# Fitting an antibody to the chain end of a DUF2267 protein

How can an antibody cover greasy side chains while satisfying the charges and exposed backbone beside them? That is the problem posed by this largely helical site on a DUF2267 domain-containing protein from Methylobacterium. The binder is an antibody Fv, made of VH and VL domains. All structures and binding changes here are computational predictions, and none has been confirmed by measurement.

Target sequence: MSETDPSADRAATIERLSERLSGFVQGIGMSGADAREIIDRVIASDPQAGDGDLMAKARTWMLIALG

Starting Fv: VH: QVQLQQSGPGLVKPSQTLSLTCGISGDSISASLAFWNWLRQSPSRGLEWLGRTFYFGEWGNDYAVSMKSRITINPDTSRNQFSLQLNSVTPEDTAVYYCARYGLIRGGGSTERIAVWGRGTLVTVSS VL: QSVLTQPPSASGTPGQRVTISCSGSSSNINVLGVNWYQQVPGKPPKLLIYYDNKRPSGVSDRFSGSKSGTSASLAISGLQSEDEADYYCEAYDDSIDSYVFGGGTKLTVL

This is the structural model for those sequences.
Amino acid sequence: MSETDPSADRAATIERLSERLSGFVQGIGMSGADAREIIDRVIASDPQAGDGDLMAKARTWMLIALG
Amino acid sequence: QVQLQQSGPGLVKPSQTLSLTCGISGDSISASLAFWNWLRQSPSRGLEWLGRTFYFGEWGNDYAVSMKSRITINPDTSRNQFSLQLNSVTPEDTAVYYCARYGLIRGGGSTERIAVWGRGTLVTVSS
Amino acid sequence: QSVLTQPPSASGTPGQRVTISCSGSSSNINVLGVNWYQQVPGKPPKLLIYYDNKRPSGVSDRFSGSKSGTSASLAISGLQSEDEADYYCEAYDDSIDSYVFGGGTKLTVL
Repeated sequence: MSETDPSADRAATIERLSERLSGFVQGIGMSGADAREIIDRVIASDPQAGDGDLMAKARTWMLIALG
Repeated sequence: QVQLQQSGPGLVKPSQTLSLTCGISGDSISASLAFWNWLRQSPSRGLEWLGRTFYFGEWGNDYAVSMKSRITINPDTSRNQFSLQLNSVTPEDTAVYYCARYGLIRGGGSTERIAVWGRGTLVTVSS
Repeated sequence: QSVLTQPPSASGTPGQRVTISCSGSSSNINVLGVNWYQQVPGKPPKLLIYYDNKRPSGVSDRFSGSKSGTSASLAISGLQSEDEADYYCEAYDDSIDSYVFGGGTKLTVL
């Protein structure tokens, strides 16, 4: 039923990456809402990337957004 | 309250090095969540970001790609300041130079985005 | 030629609402969003809006930001004479690894 819903896949990816990045996000003092927004934009920027590449990019973009 | 005080010469000859210093009061240069930026503004090119320094367990730098070959930004923790050095200047480097503190600050149980700019220093590159 | 394009001027009368546009591309406006700055002549820029539509503490809710596609907009409601200033948009551009600014919009309050 929900097997063909690409928005559910994206939401799951956002949650998975958010959980994996939670220590970093807490360490830089960013809110969970802002972090999720950045993760969402990172996924959109490289839809073919694996989780490792997305996480590295997300950490970089989070520092850029603060600075 | 964070305040920034800029100093440095207002006139530099072509091919020399432009050097500016930004002093910090009301904050520590090694504060977490802080980014210490240099920017400039000229009539011909508008506002430009040059680079930054920051401390996350160790010191890091980011420089604009167009500036990487000529720019150095250094923290000085003993004087609570950071510097800009721009090598091999030309008249196109004439601008008002700003230092700026970006990032987050914690107060009263909340985290707040801040951006505090120095007053600016006009640097003219001319023989 | 700025990477982000703004109209060079805008005007309004006290009490009106004005908007200032910022046109970019998917390599900048769609990366980390848009910041907006107010610059009064002789003073440094002051941050008004970050992440497209958020206000730092101390910034009036008369200022609001929005984004659609590769364009961003700053709106100023209840226009006041002290709003006369230059306004700049800013975004991070992933293609050149740098923060980029618009060319600025001079707002005149008539």

Numbering runs sequentially along each chain, without an antibody scheme. Binder residues are marked VH or VL, and unmarked residues belong to the target.

At the start, VH reaches Ile28, Gly29 and the end of the target chain, from Leu63 to Gly67. VL covers Ile38, Trp61, Ile64 and Ala65, and forms salt bridges with Asp34 and Arg41. Each variant is compared with the parent, the best design so far.

## 1. VH L33H + VL Y92I

What happens with histidine in CDR-H1 and isoleucine in CDR-L3?

Result: Computed binding goes down, and the parent stays. In the parent, VH Leu33 rests on Ile28 and VL Tyr92 on Ile64. Histidine is more polar than leucine and isoleucine lacks tyrosine's flat face, so either could weaken a nonpolar contact. The variant has no reliable pose to show which matters.

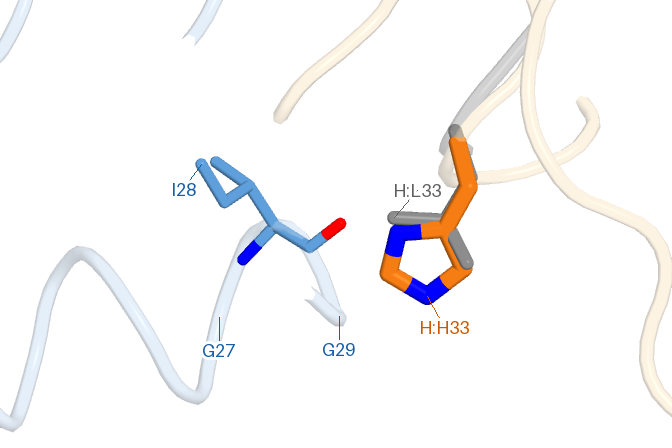
VH L33H near target Gly27, Ile28 and Gly29, with the old side chain gray, the new one orange and target residues blue. Throughout, dashed lines are the polar contacts of just the one model drawn; the text goes by what most predictions agree on, which may be fewer bonds.

## 2. VH F35Y + VH R106Y

How do tyrosines at these CDR-H1 and CDR-H3 positions fare?

Result: Predicted binding is about level, so neither change is kept. VH Tyr35 preserves phenylalanine's packing on Leu63, Leu66 and Gly67 and adds a hydrogen bond to the Leu63 backbone. VH Arg106 only grazes Gln26 and Gly29, and its replacement finds no lasting contact. Losses elsewhere, including the hydrogen bond from VH Asn37 to Gly67, may cancel the gains.

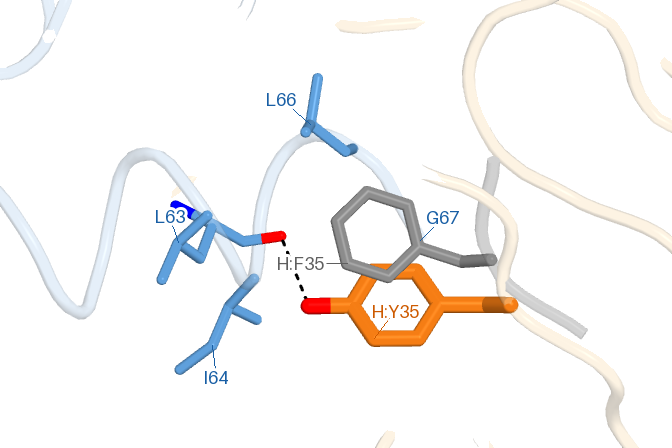
VH F35Y beside target Leu63, Ile64, Leu66 and Gly67.

## 3. VH R106M + VL Y92D

What follows from removing a positive charge in CDR-H3 and adding a negative one in CDR-L3?

Result: The pair is predicted to diminish binding sharply and is dropped. No dependable pose emerges. VH Arg106 has little contact to lose, so suspicion falls on VL Asp92, which would put a carboxylate where a ring covers the nonpolar Ile64.

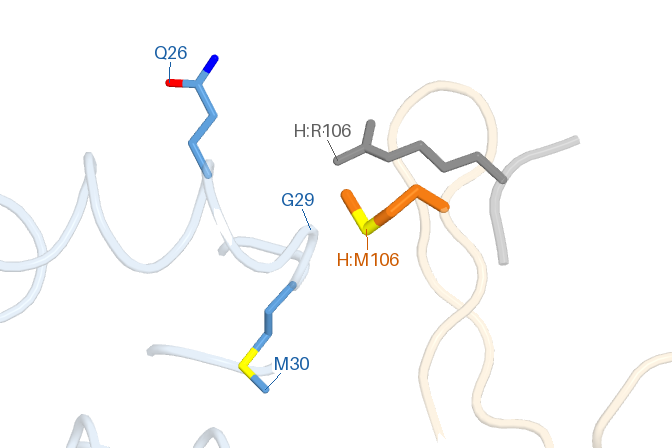
VH R106M, with the variant laid onto the parent's pose, near target Gln26, Gly29 and Met30.

## 4. VH F35W + VH Y102V

Can the binder take a larger ring in CDR-H1 and a small branched residue in CDR-H3?

Result: This variant underperforms badly in silico and is discarded. The parent's VH Phe35 and VH Tyr102 both lie against Gly67. Glycine has no side chain, which lets a ring approach its backbone closely. Tryptophan may crowd this spot and valine may fall short of it, but the pose is too uncertain to tell.

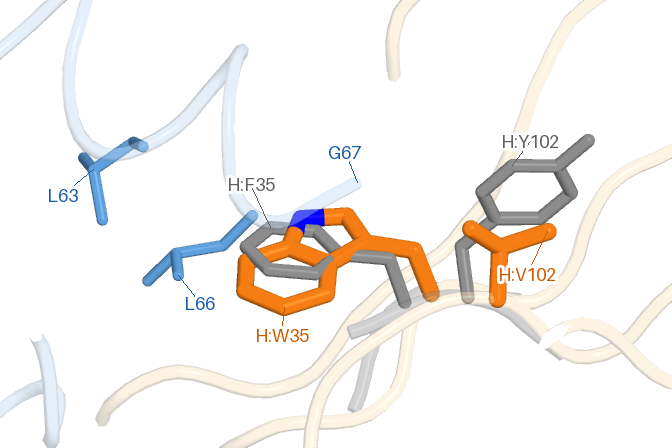
VH F35W + VH Y102V around target Leu63, Leu66 and Gly67.

## 5. VH L104F + VL Y92M + VL D94W

What do these hydrophobic replacements in the two CDR3 loops do?

Result: Computed binding drops, leaving the parent in place. There, VH Leu104 touches Gly29 and Leu66, VL Tyr92 covers Ile64, and VL Asp94 brushes Lys57 and Trp61. The new rings may be too bulky, or methionine too flexible to replace tyrosine. Without a trustworthy pose, these remain guesses.

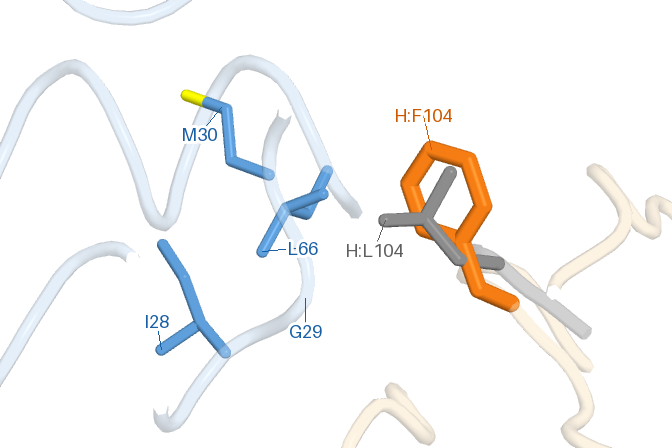
VH L104F near target Ile28, Gly29, Met30 and Leu66.

## 6. VH F56Y + VL Y99F

What if CDR-H2 gains a hydroxyl and CDR-L3 loses one?

Result: The exchange is predicted to boost binding, and this variant becomes the parent. VH Tyr56 keeps the ring contact with Ile28 and also reaches Phe24. VL Phe99 still packs on Ile64, but gives up tyrosine's hydrogen bond to that backbone and its contact with Gly67. VH Arg52 now packs against Gly67 and hydrogen-bonds to it, while VH Leu104 slips off Leu66. The new contacts may outweigh the lost ones, though neither change can be credited alone.

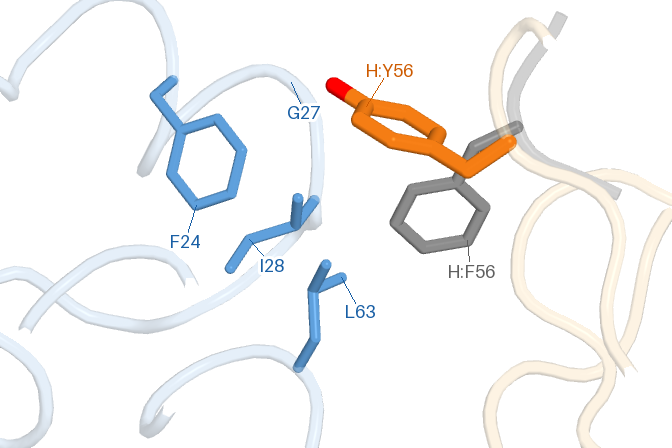
VH F56Y with target Phe24, Gly27, Ile28 and Leu63.

## 7. VH L104T + VH R106Y

How does CDR-H3 respond to threonine and tyrosine two positions apart?

Result: Computed binding goes up, and both changes pass into the new parent. VH Leu104 only skims Ile28, whereas threonine packs on Leu66 and hydrogen-bonds to its backbone through both main chain and side chain. At VH 106, arginine has no stable contact, but tyrosine lies across Gly29, Met30, Ser31 and Asp34 and hydrogen-bonds to Asp34. VL Asp94 gains a salt bridge with Lys57, although VH Asn37 and VH Arg52 release Gly67.

The same tyrosine makes no lasting contact in variant 2, so its placement probably depends on its surroundings, perhaps on the smaller threonine nearby.

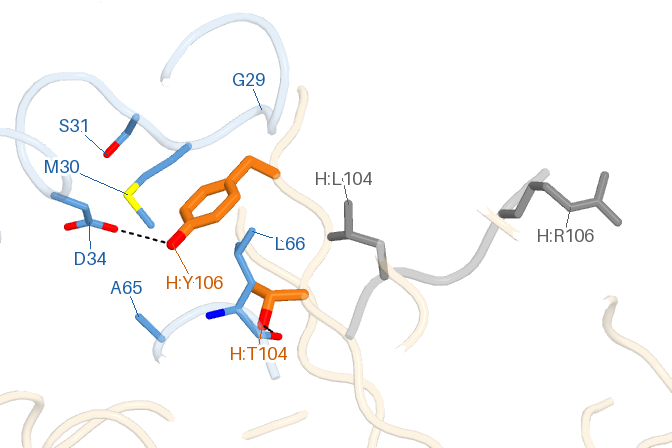
VH R106Y + VH L104T, with the earlier binder laid onto the variant's pose, beside target Gly29, Met30, Ser31, Asp34, Ala65 and Leu66.

## 8. VH L33P + VH Y56R + VH Y106F

What is the effect of changing one residue in each VH loop?

Result: The variant underperforms in silico and is set aside. VH Pro33 loses leucine's contacts with Ile28 and Leu66, and VH Arg56 only grazes Ile28 and Leu63, a nonpolar surface ill suited to a charge. VH Phe106 cannot hydrogen-bond to Asp34 as tyrosine does, and merely brushes Gly29. With all three sites loosened, the blame cannot be divided.

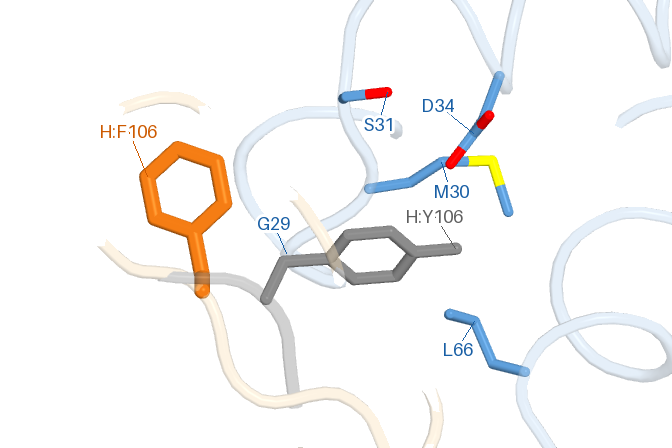
VH Y106F near target Gly29, Met30, Ser31, Asp34 and Leu66.

## 9. VH Y106M + VL Y92S

Can methionine and serine stand in for tyrosines in the CDR3 loops?

Result: Computed binding falls steeply, and the parent is retained. The variant has no reliable pose. Methionine lacks the ring and hydroxyl that VH Tyr106 presents to the stretch from Gly29 to Asp34, and serine is probably too small to cover Ile64. Every replacement of VL Tyr92 so far accompanies a predicted loss.

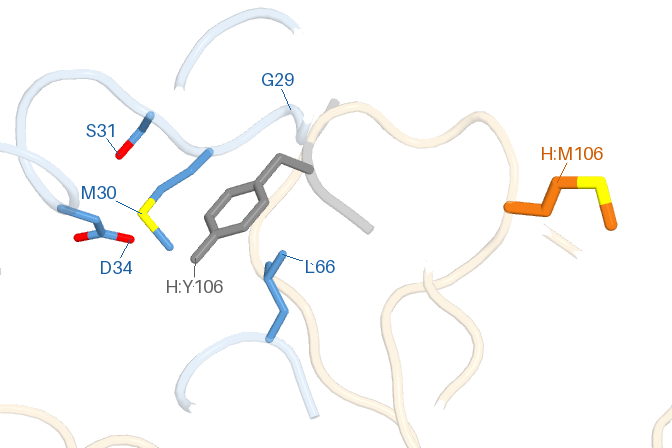
VH Y106M, with the variant laid onto the parent's pose, near target Gly29, Met30, Ser31, Asp34 and Leu66.

## 10. VH Y106D + VL Y51T

What about aspartate in CDR-H3 and threonine in CDR-L2?

Result: The variant roughly ties with the parent in silico and is not adopted. VH Asp106 loses tyrosine's contacts from Gly29 to Asp34, and VL Thr51 loses the contact with Glu37. VH Thr104 also gives up its hydrogen bonds to Leu66. However, VH Asn37 and VH Arg52 regain Gly67, which may compensate. VH Tyr106 thus seems dispensable when the chain end is held another way.

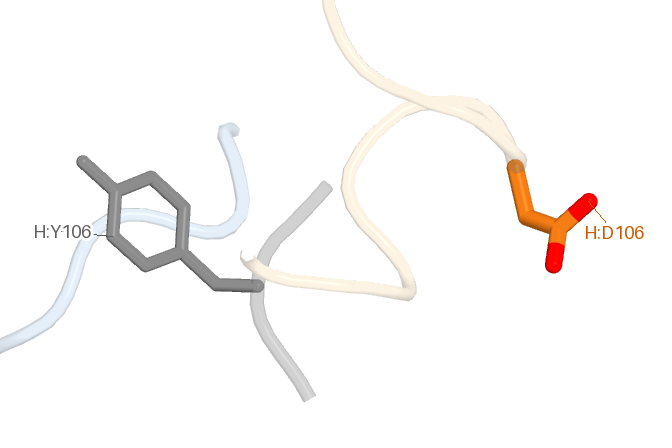
VH Y106D, with the parent laid onto the variant's pose and no target residue close enough to draw.

## 11. VH F35Y + VL Y51Q

How does tyrosine in CDR-H1 combine with glutamine in CDR-L2?

Result: Together they are predicted to diminish binding, so neither is kept. VH Tyr35 again adds a hydrogen bond to the Leu63 backbone, but VH Arg52 loses its own, suggesting a trade with little net gain. VL Gln51 leaves Glu37, where tyrosine packs, and scarcely reaches Asp34. The salt bridge from VL Asp94 to Lys57 also disappears. The weaker VL contacts may explain the decline.

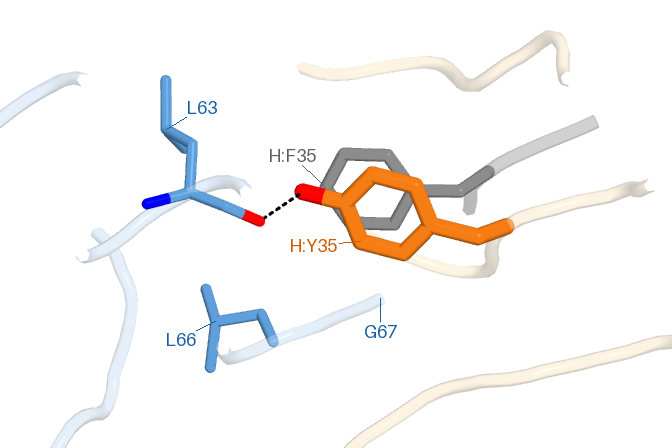
VH F35Y beside target Leu63, Leu66 and Gly67.

## 12. VH L33I + VH Y106K + VL L32I

What happens with isoleucine in both CDR1 loops and lysine in CDR-H3?

Result: Computed binding is essentially unchanged, and the parent stands. VH Ile33 keeps Ile28 but loses Leu66. VL Ile32 keeps Trp61, Ile64 and Ala65 but loses Ile38. VH Lys106 forms no lasting contact to replace tyrosine's, even with the acidic Asp34. As in variant 10, VH Asn37 and VH Arg52 return to Gly67, possibly offsetting the losses.

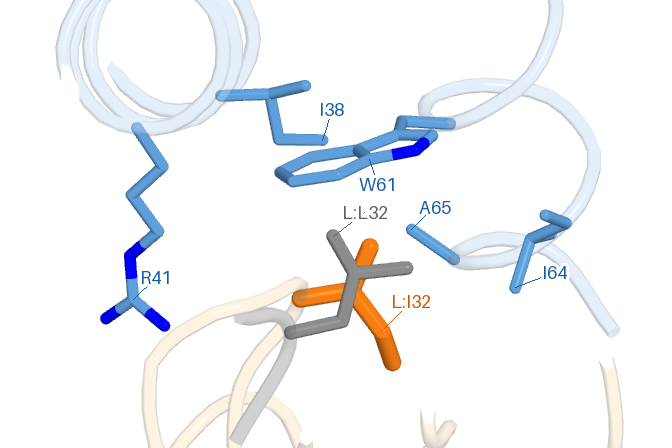
VL L32I among target Ile38, Arg41, Trp61, Ile64 and Ala65.

## 13. VH F35Y + VH Y102F + VH G103R

What if a hydroxyl moves from CDR-H3 to CDR-H1 while a glycine becomes arginine?

Result: This variant outperforms the parent in silico and replaces it. VH Tyr35 hydrogen-bonds to the Leu63 backbone as VH Arg52 lets go, and VH Phe102 preserves the ring contact with Gly67. VH Arg103, like the glycine, hardly touches Leu66. VH Tyr106 shifts off Gly29, packs on Ala65 and hydrogen-bonds to the backbones of Ser31 and Ala65.

Since VH F35Y brings no predicted gain in variants 2 and 11, a reshaped CDR-H3 is a plausible explanation, though no single change is isolated.

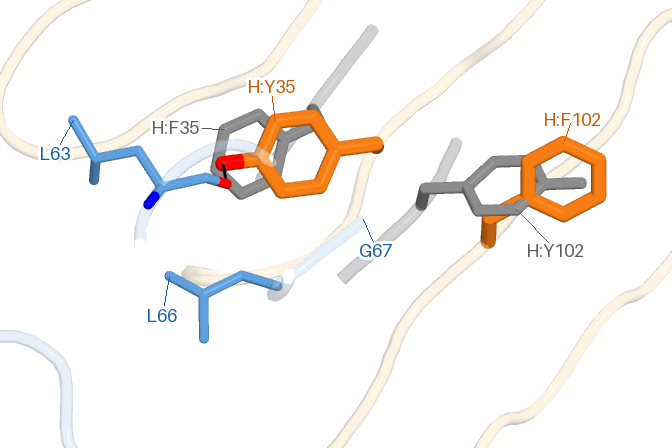
VH F35Y + VH Y102F around target Leu63, Leu66 and Gly67.

## 14. VH Y35F + VH Y56L + VL Y92R

How does the design respond to replacing tyrosines in CDR-H1, CDR-H2 and CDR-L3?

Result: The changes are predicted to diminish binding greatly and are rejected. VH Phe35 keeps its packing but loses the hydrogen bond to Leu63, and VH Leu56 makes only glancing contact where tyrosine rests on Ile28. VL Arg92 still packs on Ile64, though it brings a charge to that nonpolar spot. VH Tyr106 and VH Gly108 lose their backbone bonds to Ser31, and new bonds to Ala65 and Gly67 apparently fail to compensate.

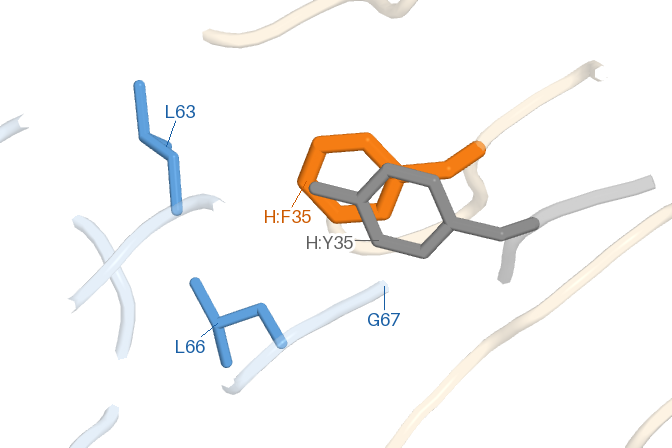
VH Y35F beside target Leu63, Leu66 and Gly67.

## 15. VH I114E + VL Y51Q

What comes of glutamate late in CDR-H3 and glutamine in CDR-L2?

Result: Computed binding goes down, so the parent remains. Neither residue at VH 114 holds a target contact, so any effect there is likely indirect. VL Gln51 loses tyrosine's packing on Glu37 and Arg41, and CDR-H3 loses backbone hydrogen bonds to Ser31 and Asp34. Both variants with this glutamine decline, but threonine's tie in variant 10 argues against a strict need for a ring.

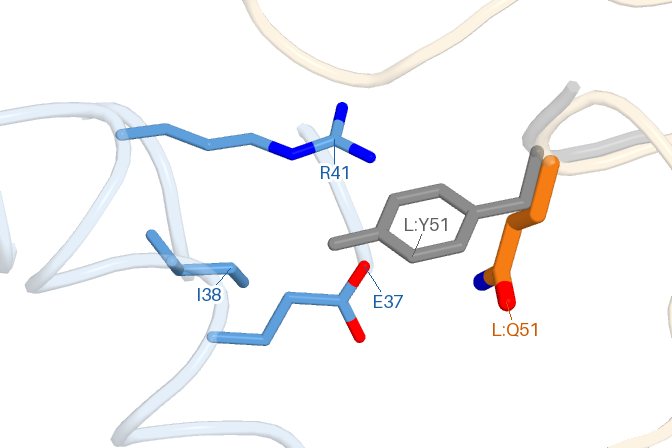
VL Y51Q near target Glu37, Ile38 and Arg41.

## 16. VH G107Q + VH R113S + VL D94M

What is the effect of glutamine and serine in CDR-H3 with methionine in CDR-L3?

Result: The variant underperforms by a wide margin in silico and is not kept. In the parent, VH Arg113 hydrogen-bonds to the Gly67 backbone and VL Asp94 to Trp61. Serine probably cannot reach as far, and methionine is a poor hydrogen-bond partner. VH Gly107 only brushes Ser31 and Asp34, but may allow a turn that glutamine resists. No dependable pose is available to test these ideas.

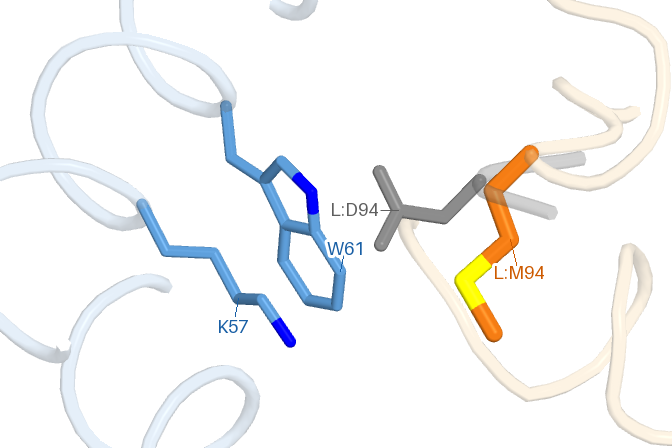
VL D94M near target Lys57 and Trp61.

## What this target wants from a binder

The best design is variant 13, carrying VH F35Y + F56Y + Y102F + G103R + L104T + R106Y and VL Y99F. Its predicted binding is far better than that of the starting Fv, and its modelled interface is moderately confident.

Final Fv: VH: QVQLQQSGPGLVKPSQTLSLTCGISGDSISASLAYWNWLRQSPSRGLEWLGRTFYYGEWGNDYAVSMKSRITINPDTSRNQFSLQLNSVTPEDTAVYYCARFRTIYGGGSTERIAVWGRGTLVTVSS VL: QSVLTQPPSASGTPGQRVTISCSGSSSNINVLGVNWYQQVPGKPPKLLIYYDNKRPSGVSDRFSGSKSGTSASLAISGLQSEDEADYYCEAYDDSIDSFVFGGGTKLTVL

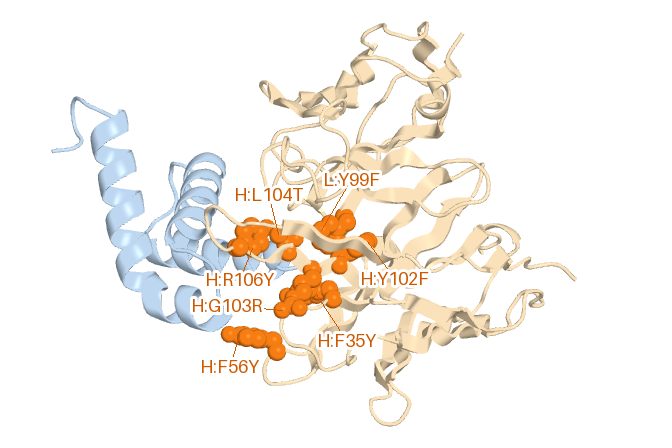
The whole final complex, with the target pale blue, the binder pale orange and side chains that differ from the start as orange spheres.

The predictions favor a binder that encloses the target's chain end and pairs with its backbone. That means moderately sized rings at VH 35 and VH 102 against Gly67, a small polar threonine at VH 104 beside Leu66, and a long hydrogen-bond donor at VH 113. Tyrosine at VH 106 links Ser31 to Ala65 in the best design, though other arrangements can offset its absence.

On the nonpolar surfaces, they favor tyrosine at VH 56 for Ile28, aromatic VL 92 and VL 99 for Ile64, and leucine or isoleucine at VH 33 and VL 32. At the edges, VL Tyr51 lies over Glu37 and Arg41, VL Asp52 pairs with Arg41, and VL Asp94 hydrogen-bonds to Trp61.

The predictions most consistently disfavor replacing VL Tyr92. They also caution against charges facing Ile28 or Ile64, extra bulk at VH 35 or VH 104, glutamine at VL 51 and hydrophobic residues at VL 94. Every variant combines several changes, so each preference is an inference.